# Fitting an antibody Fv to an MTTase N-terminal domain

The target is the MTTase N-terminal domain of tRNA-2-methylthio-N(6)-dimethylallyladenosine synthase from Rhodopseudomonas palustris.

Target sequence: RKLHIKSFGCQMNVYDAQRMVDALAPEGFVETANADEADLVILNTCHIREKASEKVYSELGRLRVAKDEAALQGRRMNIAVAGCVAQAEGAEIIRRQPAVDVVVGPQSYHHLPQLLAEAAR

Starting Fv, numbered sequentially along each chain: VH: QVQLVQSGAEVKKPGASVKVSCKASGYTFTFYMMNWVRQAPRQGLEWMGMINPNNGVTRYAQKFKDRVTMTRDTSTSTVYMELSSLRSEDTAVYYCAREDDDIEIEQELDYWGQGTLVTVSS VL: DIVMTQTPLSLSVTPGQPASISCRSSESLLFSDGYSYLYWYLHKPGQPPQLLIYLASKRASGVPDRFSGSGSGTDFTLKISRVEAEDVGVYYCMQELGATDTFGGGTKVEIK

The two are predicted to dock like this:
């Protein structure tokens, strides 16, 4: 299975991205630079300004289109939102963008495999 | 190429409303937030608010919060800014400006419309 | 709101000479990602505003290298190494760290 992590901001998000990669490696996820082939795209939202939180929803709109296109080709692409915006906004993210499958805060990255399994049902 | 084309100048009386349009072309309309900025005569620039064209969510500057409404029509790639209860101090040139949504670069208001003069006089 | 203060209010410059414009914010614009969210715009007569400098020091596409931005936190400077006739207009700093954007009061640059 292929994983793509899209990170907002600068190198400060590198640590959280690596933690998520490590949490998902036992589940058979391998990183790809190409979101078009990913089975899971994680939008990593640490270190984002308050006004820029709306850019998260703009990017989720683009990911919704990619998810719909994958579905037309018979492929399931999952969308997760991780990090500080996920922590702050929680379930509101899914309310505003129902295409999001998983929302995970910075303290819960070790739960990613379980959360993805539950979303698959 | 990116273009933002605004509706023409308007003359209004105090207490009326005005609705300015901004038609976008040259990019995927729903992928970029749109901002509105105005400039009154002999004054500086003033941010009024923004709209996410994908879902219609808005954020307004506190000064305008009770009088401004921003909307969009995705079928025509057009955003609208409506300002109600007009006063003479609302006489200004109103600009739409696209938000740069490159998450690595953050260039912010990168493309601007040509401006729309709204004159409020009795 | 974050208050942005520009100095000077106006500047009359001999062509070919340098110019310097100062912008100070009421709060630090430095965010935890390492960037200061400070922008410089030029409003030329008869045109919409155009972006010159983003993130305090980065030149926008198409902006001549005679324009440079510097500073961090609360104190920022725009420099024009050699002022040309097409540089006439009003220069604004803007911040986008807070919940709302705010602009400085502007600095009018004229050729004398």
């Amino acid at each position: 299975r292929k994983l793509h992590i899209k990170s907002f901001g600068c190198q400060m998000n590198v640590y959280d991205a690596q933690r998520m990669v490590d949490a998902l490696a036992p589940e058979g996820f391998v990183e790809t630079a190409n979101a078009d082939e990913a089975d899971l795209v994680i939008l990593n939202t640490c270190h984002i300004r308050e006004k820029a939180s709306e850019k998260v929803y703009s990017e989720l709109g683009r990911l919704r289109v990619a998810k719909d296109e994958a579905a037309l080709q018979g492929r399931r692409m999952n969308i997760a939102v991780a990090g500080c915006v996920a922590q702050a906004e929680g379930a509101e993210i899914i309310r505003r963008q129902p295409a999001v499958d998983v929302v995970v805060g910075p303290q819960s990255y070790h739960h990613l495999p379980q959360l993805l399994a539950e979303a698959a049902r | 190429q990116v273009q933002l084309v605004q509706s023409g100048a308007e003359v209004k009386k105090p207490g009326a409303s005005v609705k300015v349009s901004c038609k976008a072309s040259g990019y995927t309309f729903t992928f970029y937030m749109m901002n509105w900025v105005r400039q009154a005569p002999r004054q500086g620039l003033e941010w009024m608010g923004m709209i996410n064209p994908n879902n219609g969510v808005t954020r307004y500057a506190q000064k305008f919060k009770d009088r401004v409404t921003m909307t969009r029509d995705t079928s025509t790639s057009t955003v609208y800014m409506e300002l109600s209860s007009l006063r003479s101090e609302d006489t200004a040139v109103y600009y739409c400006a696209r938000e740069d949504d490159d998450i690595e670069i953050e260039q912010e208001l990168d493309y601007w419309g040509q401006g729309t003069l709204v004159t409020v006089s009795s | 709101d974050i208050v942005m203060t520009q100095t000077p209010l106006s500047l009359s410059v001999t062509p070919g000479q340098p110019a310097s414009i100062s912008c100070r914010s009421s709060e630090s614009l430095l965010f935890s990602d390492g960037y200061s969210y400070l922008y410089w715009y030029l409003h030329k007569p008869g045109q919409p505003p155009q972006l010159l400098i983003y993130l305090a020091s980065k030149r926008a596409s198409g902006v001549p290298d005679r324009f440079s931005g510097s500073g961090s936190g609360t104190d920022f400077t725009l420099k024009i190494s050699r002022v040309e006739a097409e540089d006439v207009g009003v220069y604004y700093c803007m911040q986008e760290l807070g919940a709302t954007d705010t602009f400085g009061g502007g600095t009018k640059v004229e050729i004398k």

Nothing here comes from an assay: all structures and effects on binding are a model's predictions.

## The VL loops and CDR-H3

Q: The first mutant makes VL Y35→N, A56→V and A99→E in the starting design, our initial baseline. Of the old residues, only A99 has a steady contact, against target E50. What happens?

A: Predicted binding is about unchanged, and the baseline stays. VL N35 hydrogen-bonds to the backbone of target G9, VL V56 makes no lasting contact, and VL E99 puts a negative charge beside target E50. The new bond and the repulsion may offset each other.

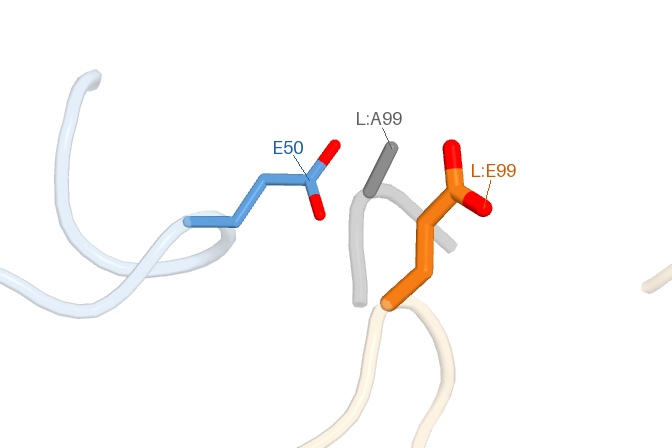
VL A99→E beside target E50, with the old side chain gray, the new one orange and the target blue. The close-ups each come from a single predicted structure, whose polar contacts are dashed; only those that persist from model to model count as bonds in the text.

Q: VH N54 grazes target Y57, G61 and Q97, VH I103 rests on target F8, and VL D101 forms a salt bridge with target K51. How does the combination of VH N54→F, VH I103→V and VL D101→S fare?

A: It is predicted to be roughly harmless and is not kept. Serine cannot form that salt bridge, but the modelled pose is too uncertain to show whether anything compensates.

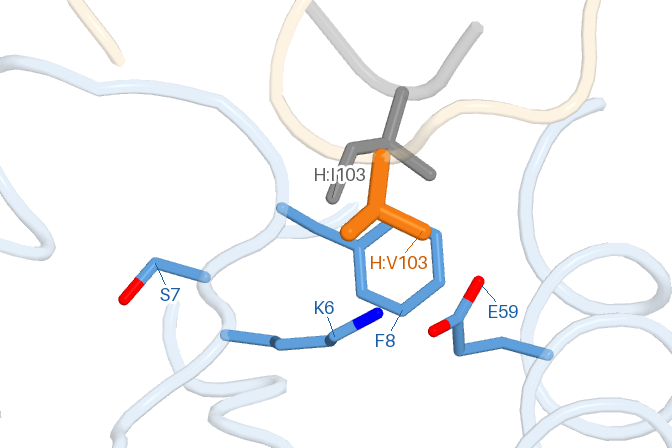
VH I103→V near target S7, F8 and E59.

Q: VH I103→V returns, again changing the residue against target F8, now with VL F31→Y. The old phenylalanine lies on target H47, I48 and R49. What is the effect?

A: Predicted binding is essentially unchanged, so neither is adopted. VH V103 still reaches target F8. VL Y31 keeps the ring's contacts and hydrogen-bonds to the backbone of target I48 and R49. Such bonds may only repay the cost of taking a hydroxyl out of water.

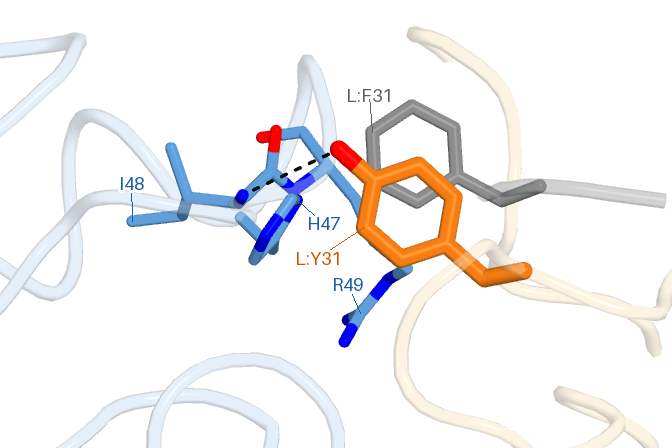
VL F31→Y against target H47, I48 and R49.

Q: What if VL F31→Y comes with VH M33→L and VL E96→D instead? The methionine touches target E54 and K55, and the glutamate pairs with target R49 and K51.

A: This set is predicted to be about harmless, leaving the baseline in place. All the substitutions conserve side-chain character, which may explain the tolerance, but no reliable pose is available to check.

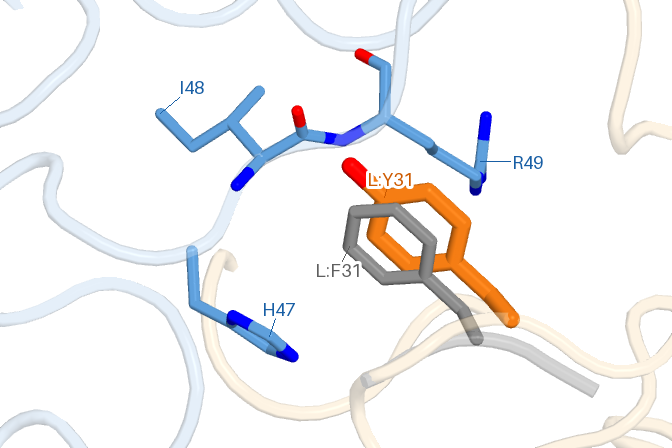
VL F31→Y in this mutant, with target H47, I48 and R49.

## CDR-H2 and the target helices

Q: VH M50 contacts target K51 and E54, VH V57 contacts target E54 and R96, and VH R59 skims target E50, K51 and S53. What do VH M50→R, V57→E and R59→E do?

A: They reduce predicted binding and are dropped. The new contacts cannot be placed with confidence. One possibility is that charges are costly to bury where nonpolar side chains used to sit.

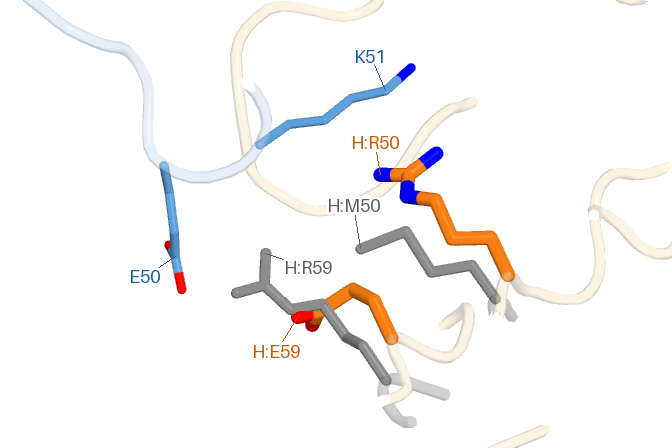
VH M50→R and R59→E near target E50 and K51, with the old binder laid onto the new pose.

Q: VH N55 only brushes target Y57 and R96, as VL D33 does target C10. What follows from VH N55→W with VL D33→K?

A: Predicted binding is greatly improved, and this mutant becomes the baseline. VH W55 lies against target Y57 and R96 and hydrogen-bonds to the latter's backbone, while VH N52 gains contacts with target E54 and S58. VL K33 finds no steady partner. A broad ring suits the flat faces of tyrosine and arginine, so tryptophan is the likelier cause, though neither substitution is tested alone.

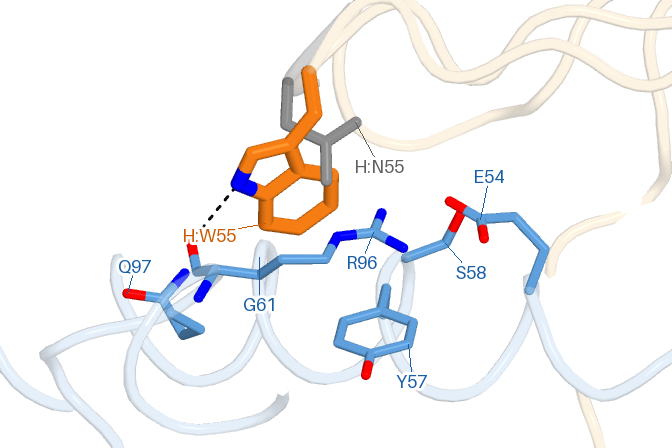
VH N55→W among target Y57, S58, R96 and Q97.

Q: Next come VH W55→D, VL F31→H and VL E96→D. They replace the ring on target Y57 and R96, the ring on target H47, I48 and R49, and an acid contacting target R49 and K51. What is the result?

A: The set is predicted to be harmful and is discarded. VH D55 forms a salt bridge with target R96 but gives up the ring's packing. VL H31 retains its neighbours, and VL D96 bridges to target R49 and K51. Since the VL contacts survive, losing tryptophan is the most plausible cost.

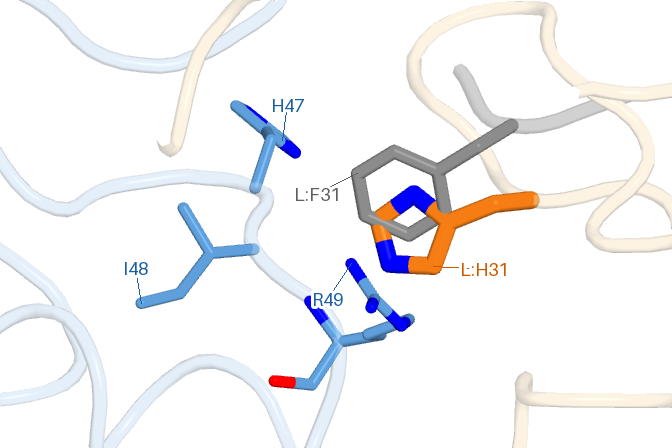
VL F31→H alongside target H47, I48 and R49.

## CDR-H3, CDR-L3 and their neighbours

Q: VH Y32 has no steady contact, VH D101 hydrogen-bonds through its backbone to target R62, and VH I103 touches target F8. How does the mutant with VH Y32→E, D101→S and I103→L compare?

A: Predicted binding is improved, and all three enter the baseline. VH L103 reaches target K55 and V56 as well as F8. VH S101 sits against target K55 and hydrogen-bonds to R62, which VH E32 just grazes. Leucine branches farther from the backbone than isoleucine and may fill this nonpolar patch better, but the credit belongs to the group.

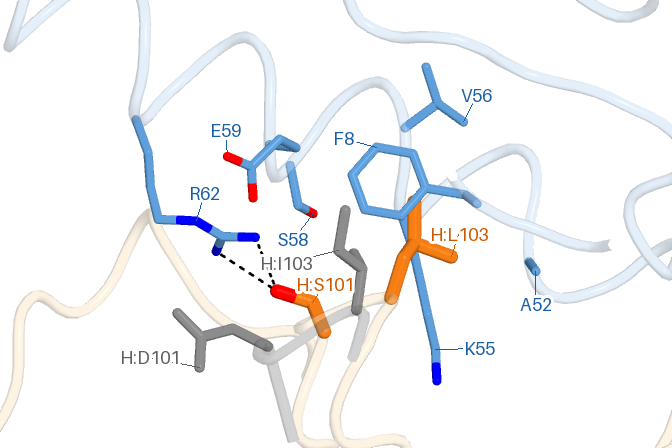
VH I103→L and D101→S with target F8, K55, V56 and R62.

Q: VL E96 has a salt bridge with target K51 and a backbone hydrogen bond to target R49. What does VL E96→D do alone?

A: It is predicted to be helpful and is carried forward. Aspartate keeps those contacts and adds a salt bridge with target R49. The charge is the same, so the shorter side chain probably places it better between the basic residues.

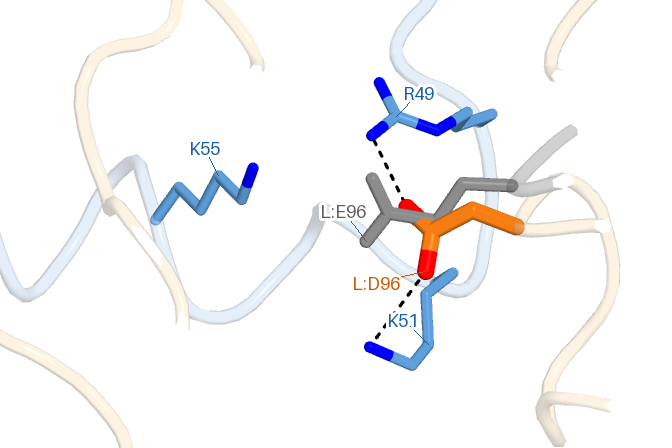
VL E96→D beside target R49, K51 and K55.

Q: VH V57 rests on target E54, VH D102 lightly touches target K55 and R62, and VL A99 meets target E50. What comes of VH V57→H, VH D102→Y and VL A99→K?

A: Predicted binding is reduced, and the baseline stands. VH H57 touches target E54 and R96, VH Y102 lies on target R62, and VL K99 stays against target E50. Elsewhere, VH E104 leaves target F8 and sits near the like-charged target E59. Such shifts may outweigh the added packing.

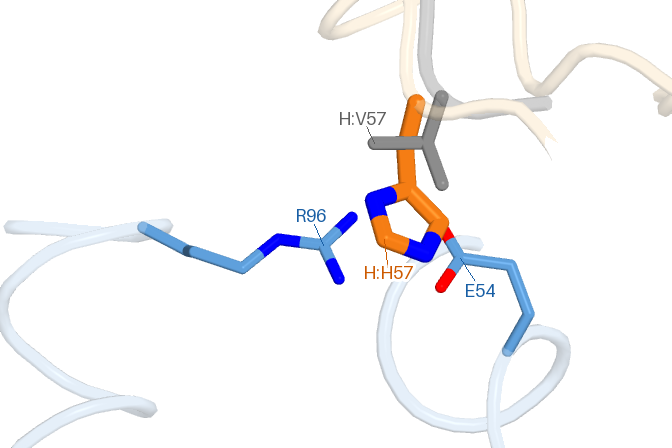
VH V57→H next to target E54 and R96.

Q: VH M50 touches target K51, VH L103 covers target F8, I48, K55 and V56, and VH E108 pairs with target R49 and K55. What about VH M50→E, L103→I and E108→D?

A: Together they are predicted to be more or less harmless, and none is retained. Neither new acid holds a steady contact, and VH I103 keeps only target I48 and K55. The contacts do not explain why these losses cost so little.

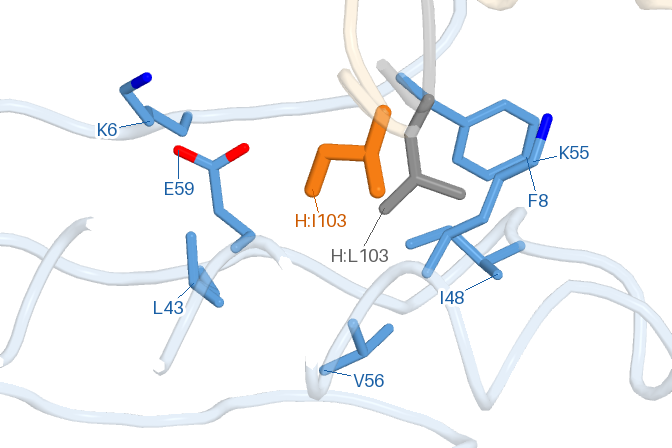
VH L103→I amid target F8, I48, K55 and V56.

Q: Consider VH M33→W, VH L103→F and VL F31→L. The methionine lies on target E54 and K55, the leucine on the patch around target F8, and the phenylalanine on target H47, I48 and R49. What happens?

A: Predicted binding is sharply reduced, so the mutant is set aside. No trustworthy pose emerges. The larger VH rings may crowd target K55, or VL position 31 may miss its flat ring.

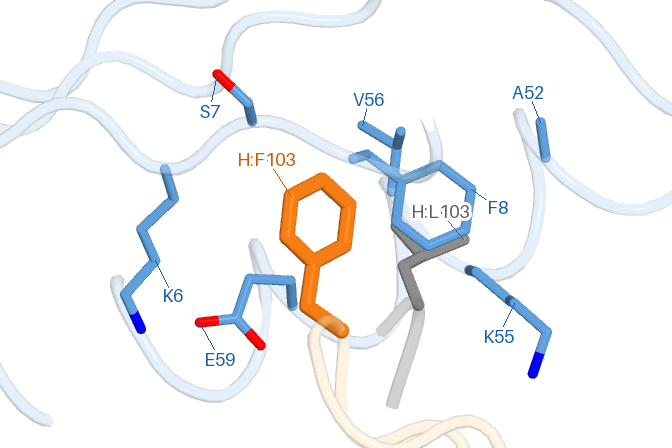
VH L103→F near target F8, K55 and V56.

Q: VL A99 presents its methyl group to target E50. What is the effect of VL A99→L by itself?

A: It is predicted to be harmful, and alanine stays. Leucine touches both target E50 and K51, but the salt bridge from VH E99 to target K51 disappears, as do contacts of VL F31 and S32 with target H47. In this setting, the extra bulk seems to disturb more than it adds.

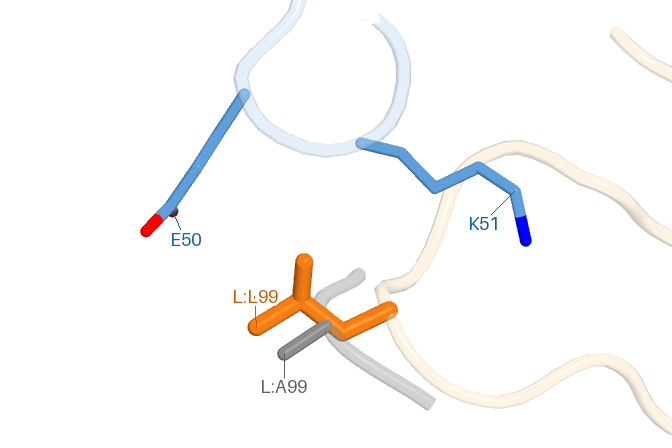
VL A99→L against target E50 and K51.

## CDR-L1 and the VH loops

Q: VH M50 contacts target K51, VH R59 hydrogen-bonds to target E50, K51 and S53, and VL S32 bonds to the backbone of target H47. How do VH M50→W, VH R59→S and VL S32→Y fare?

A: They reduce predicted binding and are not kept. VH W50 settles on target E54, VL Y32 meets target C10 and H47, and VH S59 has no steady partner. The arginine's lost bonds may matter, as may packing lost by VH M33 and V57.

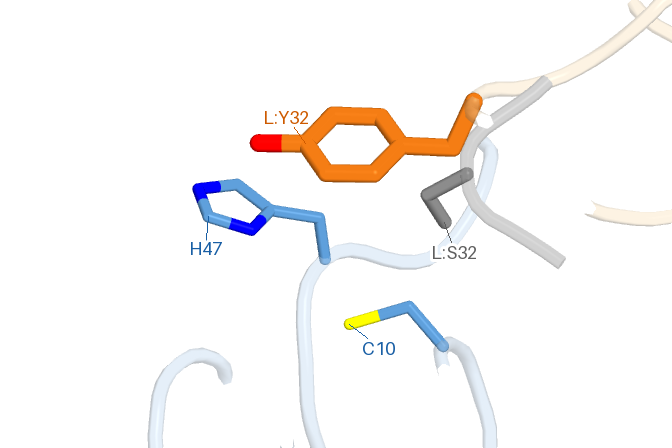
VL S32→Y beside target C10 and H47.

Q: Now VH M33→L, VL F31→H and VL A99→L are combined. The old residues touch, respectively, target E54 and K55, target H47 through R49, and target E50. What is the outcome?

A: Predicted binding is slightly improved, making this the baseline. VH L33 keeps target K55, VL H31 keeps target H47 and R49, and VL L99 spans target E50 and K51. VL Y37 gains a hydrogen bond to target R49, which may contribute. Because VL A99→L is predicted to be harmful alone, its companions apparently offset or accommodate it.

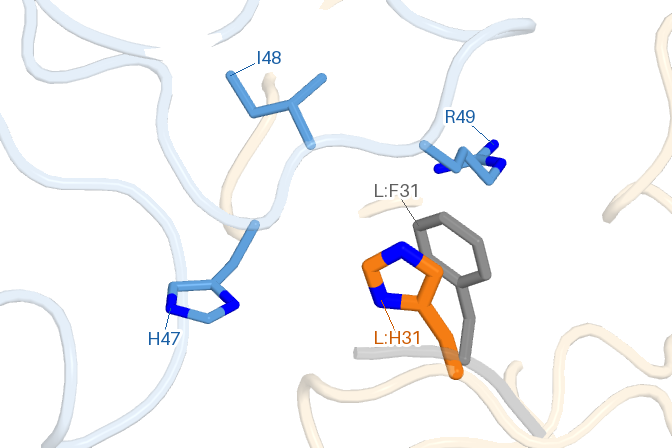
VL F31→H in this mutant, facing target H47, I48 and R49.

Q: VH W55 lies on target Y57 and R96 and bonds to the arginine's backbone. What does VH W55→Y do?

A: Predicted binding is nearly unchanged, and tryptophan remains. Tyrosine covers the same residues while hydrogen-bonding to target Q97 and the backbone of target Y57. This suggests that aromatic packing matters more here than any particular hydrogen bond.

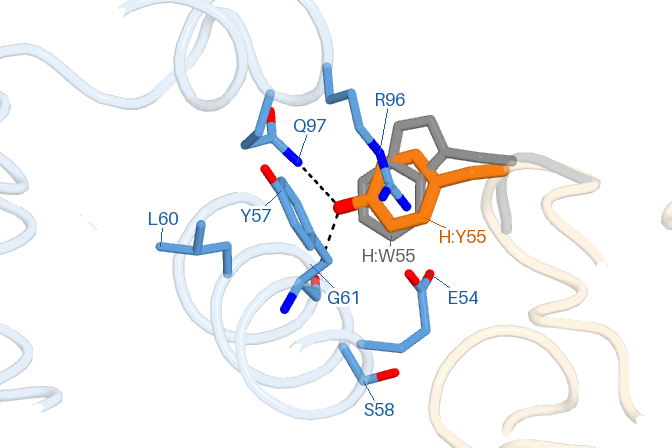
VH W55→Y among target Y57, R96 and Q97.

## Around target R49, K51 and K55

Q: VH S101 contacts target K55 and R62, VL Y37 leans on and hydrogen-bonds to target R49, and VL D96 bridges target R49 and K51. What follows from VH S101→G, VL Y37→L and VL D96→E?

A: The combination is predicted to be very harmful and is rejected. VH G101 has only a backbone bond to target R62, VL L37 loses steady contact, and VL E96 pairs with target K51 and K55. Both VL positions thus release target R49, a likely source of much of the loss.

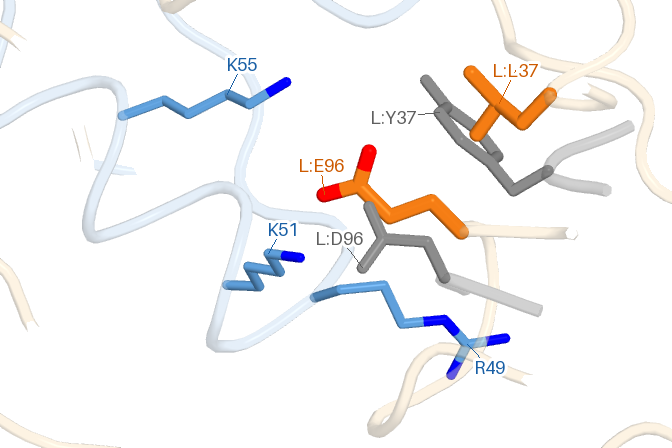
VL D96→E and Y37→L around target R49, K51 and K55.

Q: VH E108 forms salt bridges with target R49 and K55, while VL G98 scarcely reaches target K51. What do VH E108→G and VL G98→K do?

A: They leave predicted binding about unchanged, and the baseline holds. VH G108 loses the bridges, and VL K98 only skims target E50 and K51. New salt bridges from VH E99 to target K51 and from VH R59 to target E54 may compensate.

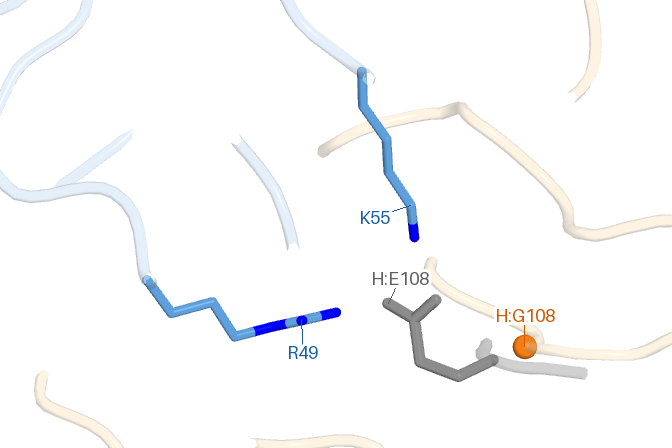
VH E108→G near target R49 and K55.

## The whole interface

The best design carries VH Y32→E, M33→L, N55→W, D101→S and I103→L, with VL F31→H, D33→K, E96→D and A99→L. Its modelled interface is confident, and predicted binding is greatly improved over the start.

Final design: VH: QVQLVQSGAEVKKPGASVKVSCKASGYTFTFELMNWVRQAPRQGLEWMGMINPNWGVTRYAQKFKDRVTMTRDTSTSTVYMELSSLRSEDTAVYYCAREDSDLEIEQELDYWGQGTLVTVSS VL: DIVMTQTPLSLSVTPGQPASISCRSSESLLHSKGYSYLYWYLHKPGQPPQLLIYLASKRASGVPDRFSGSGSGTDFTLKISRVEAEDVGVYYCMQDLGLTDTFGGGTKVEIK

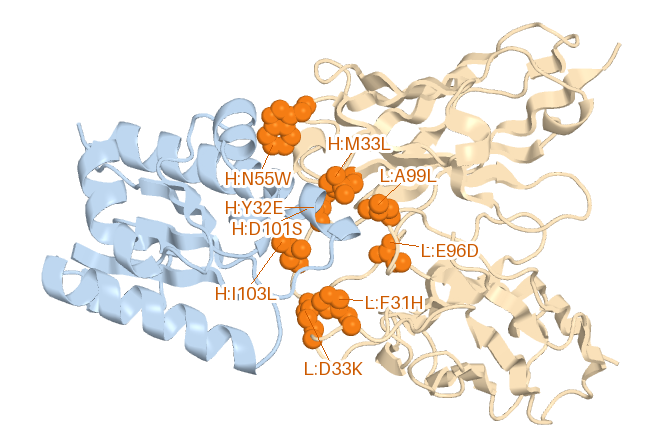
The final complex, with the target pale blue, the binder pale orange and side chains that differ from the start as orange spheres.

The predictions favor an aromatic residue, tryptophan or tyrosine, at VH 55 to cover target Y57 and R96. They prefer aspartate to glutamate at VL 96, between target R49 and K51, and this is the only gain traced to a lone substitution. They also appear to favor holding target R49 with VL Y37 and a ring at VL 31.

In CDR-H3, the favored combination puts VH L103 on the patch around target F8 and VH S101 beside target K55 and R62, although isoleucine and valine at VH 103 appear in mutants with little predicted change. Nearby acids complement the target's basic residues, but the salt bridges of VH E108 seem dispensable.

The predictions disfavor combinations that strip contacts from target R49, trade the VH 55 ring for an acid, charge VH 50 and 57 together, or put large rings at VH 33, 50 or 103. Leucine at VL 99 is disfavored alone yet accepted in company, so an added contact should be weighed against what its neighbours lose.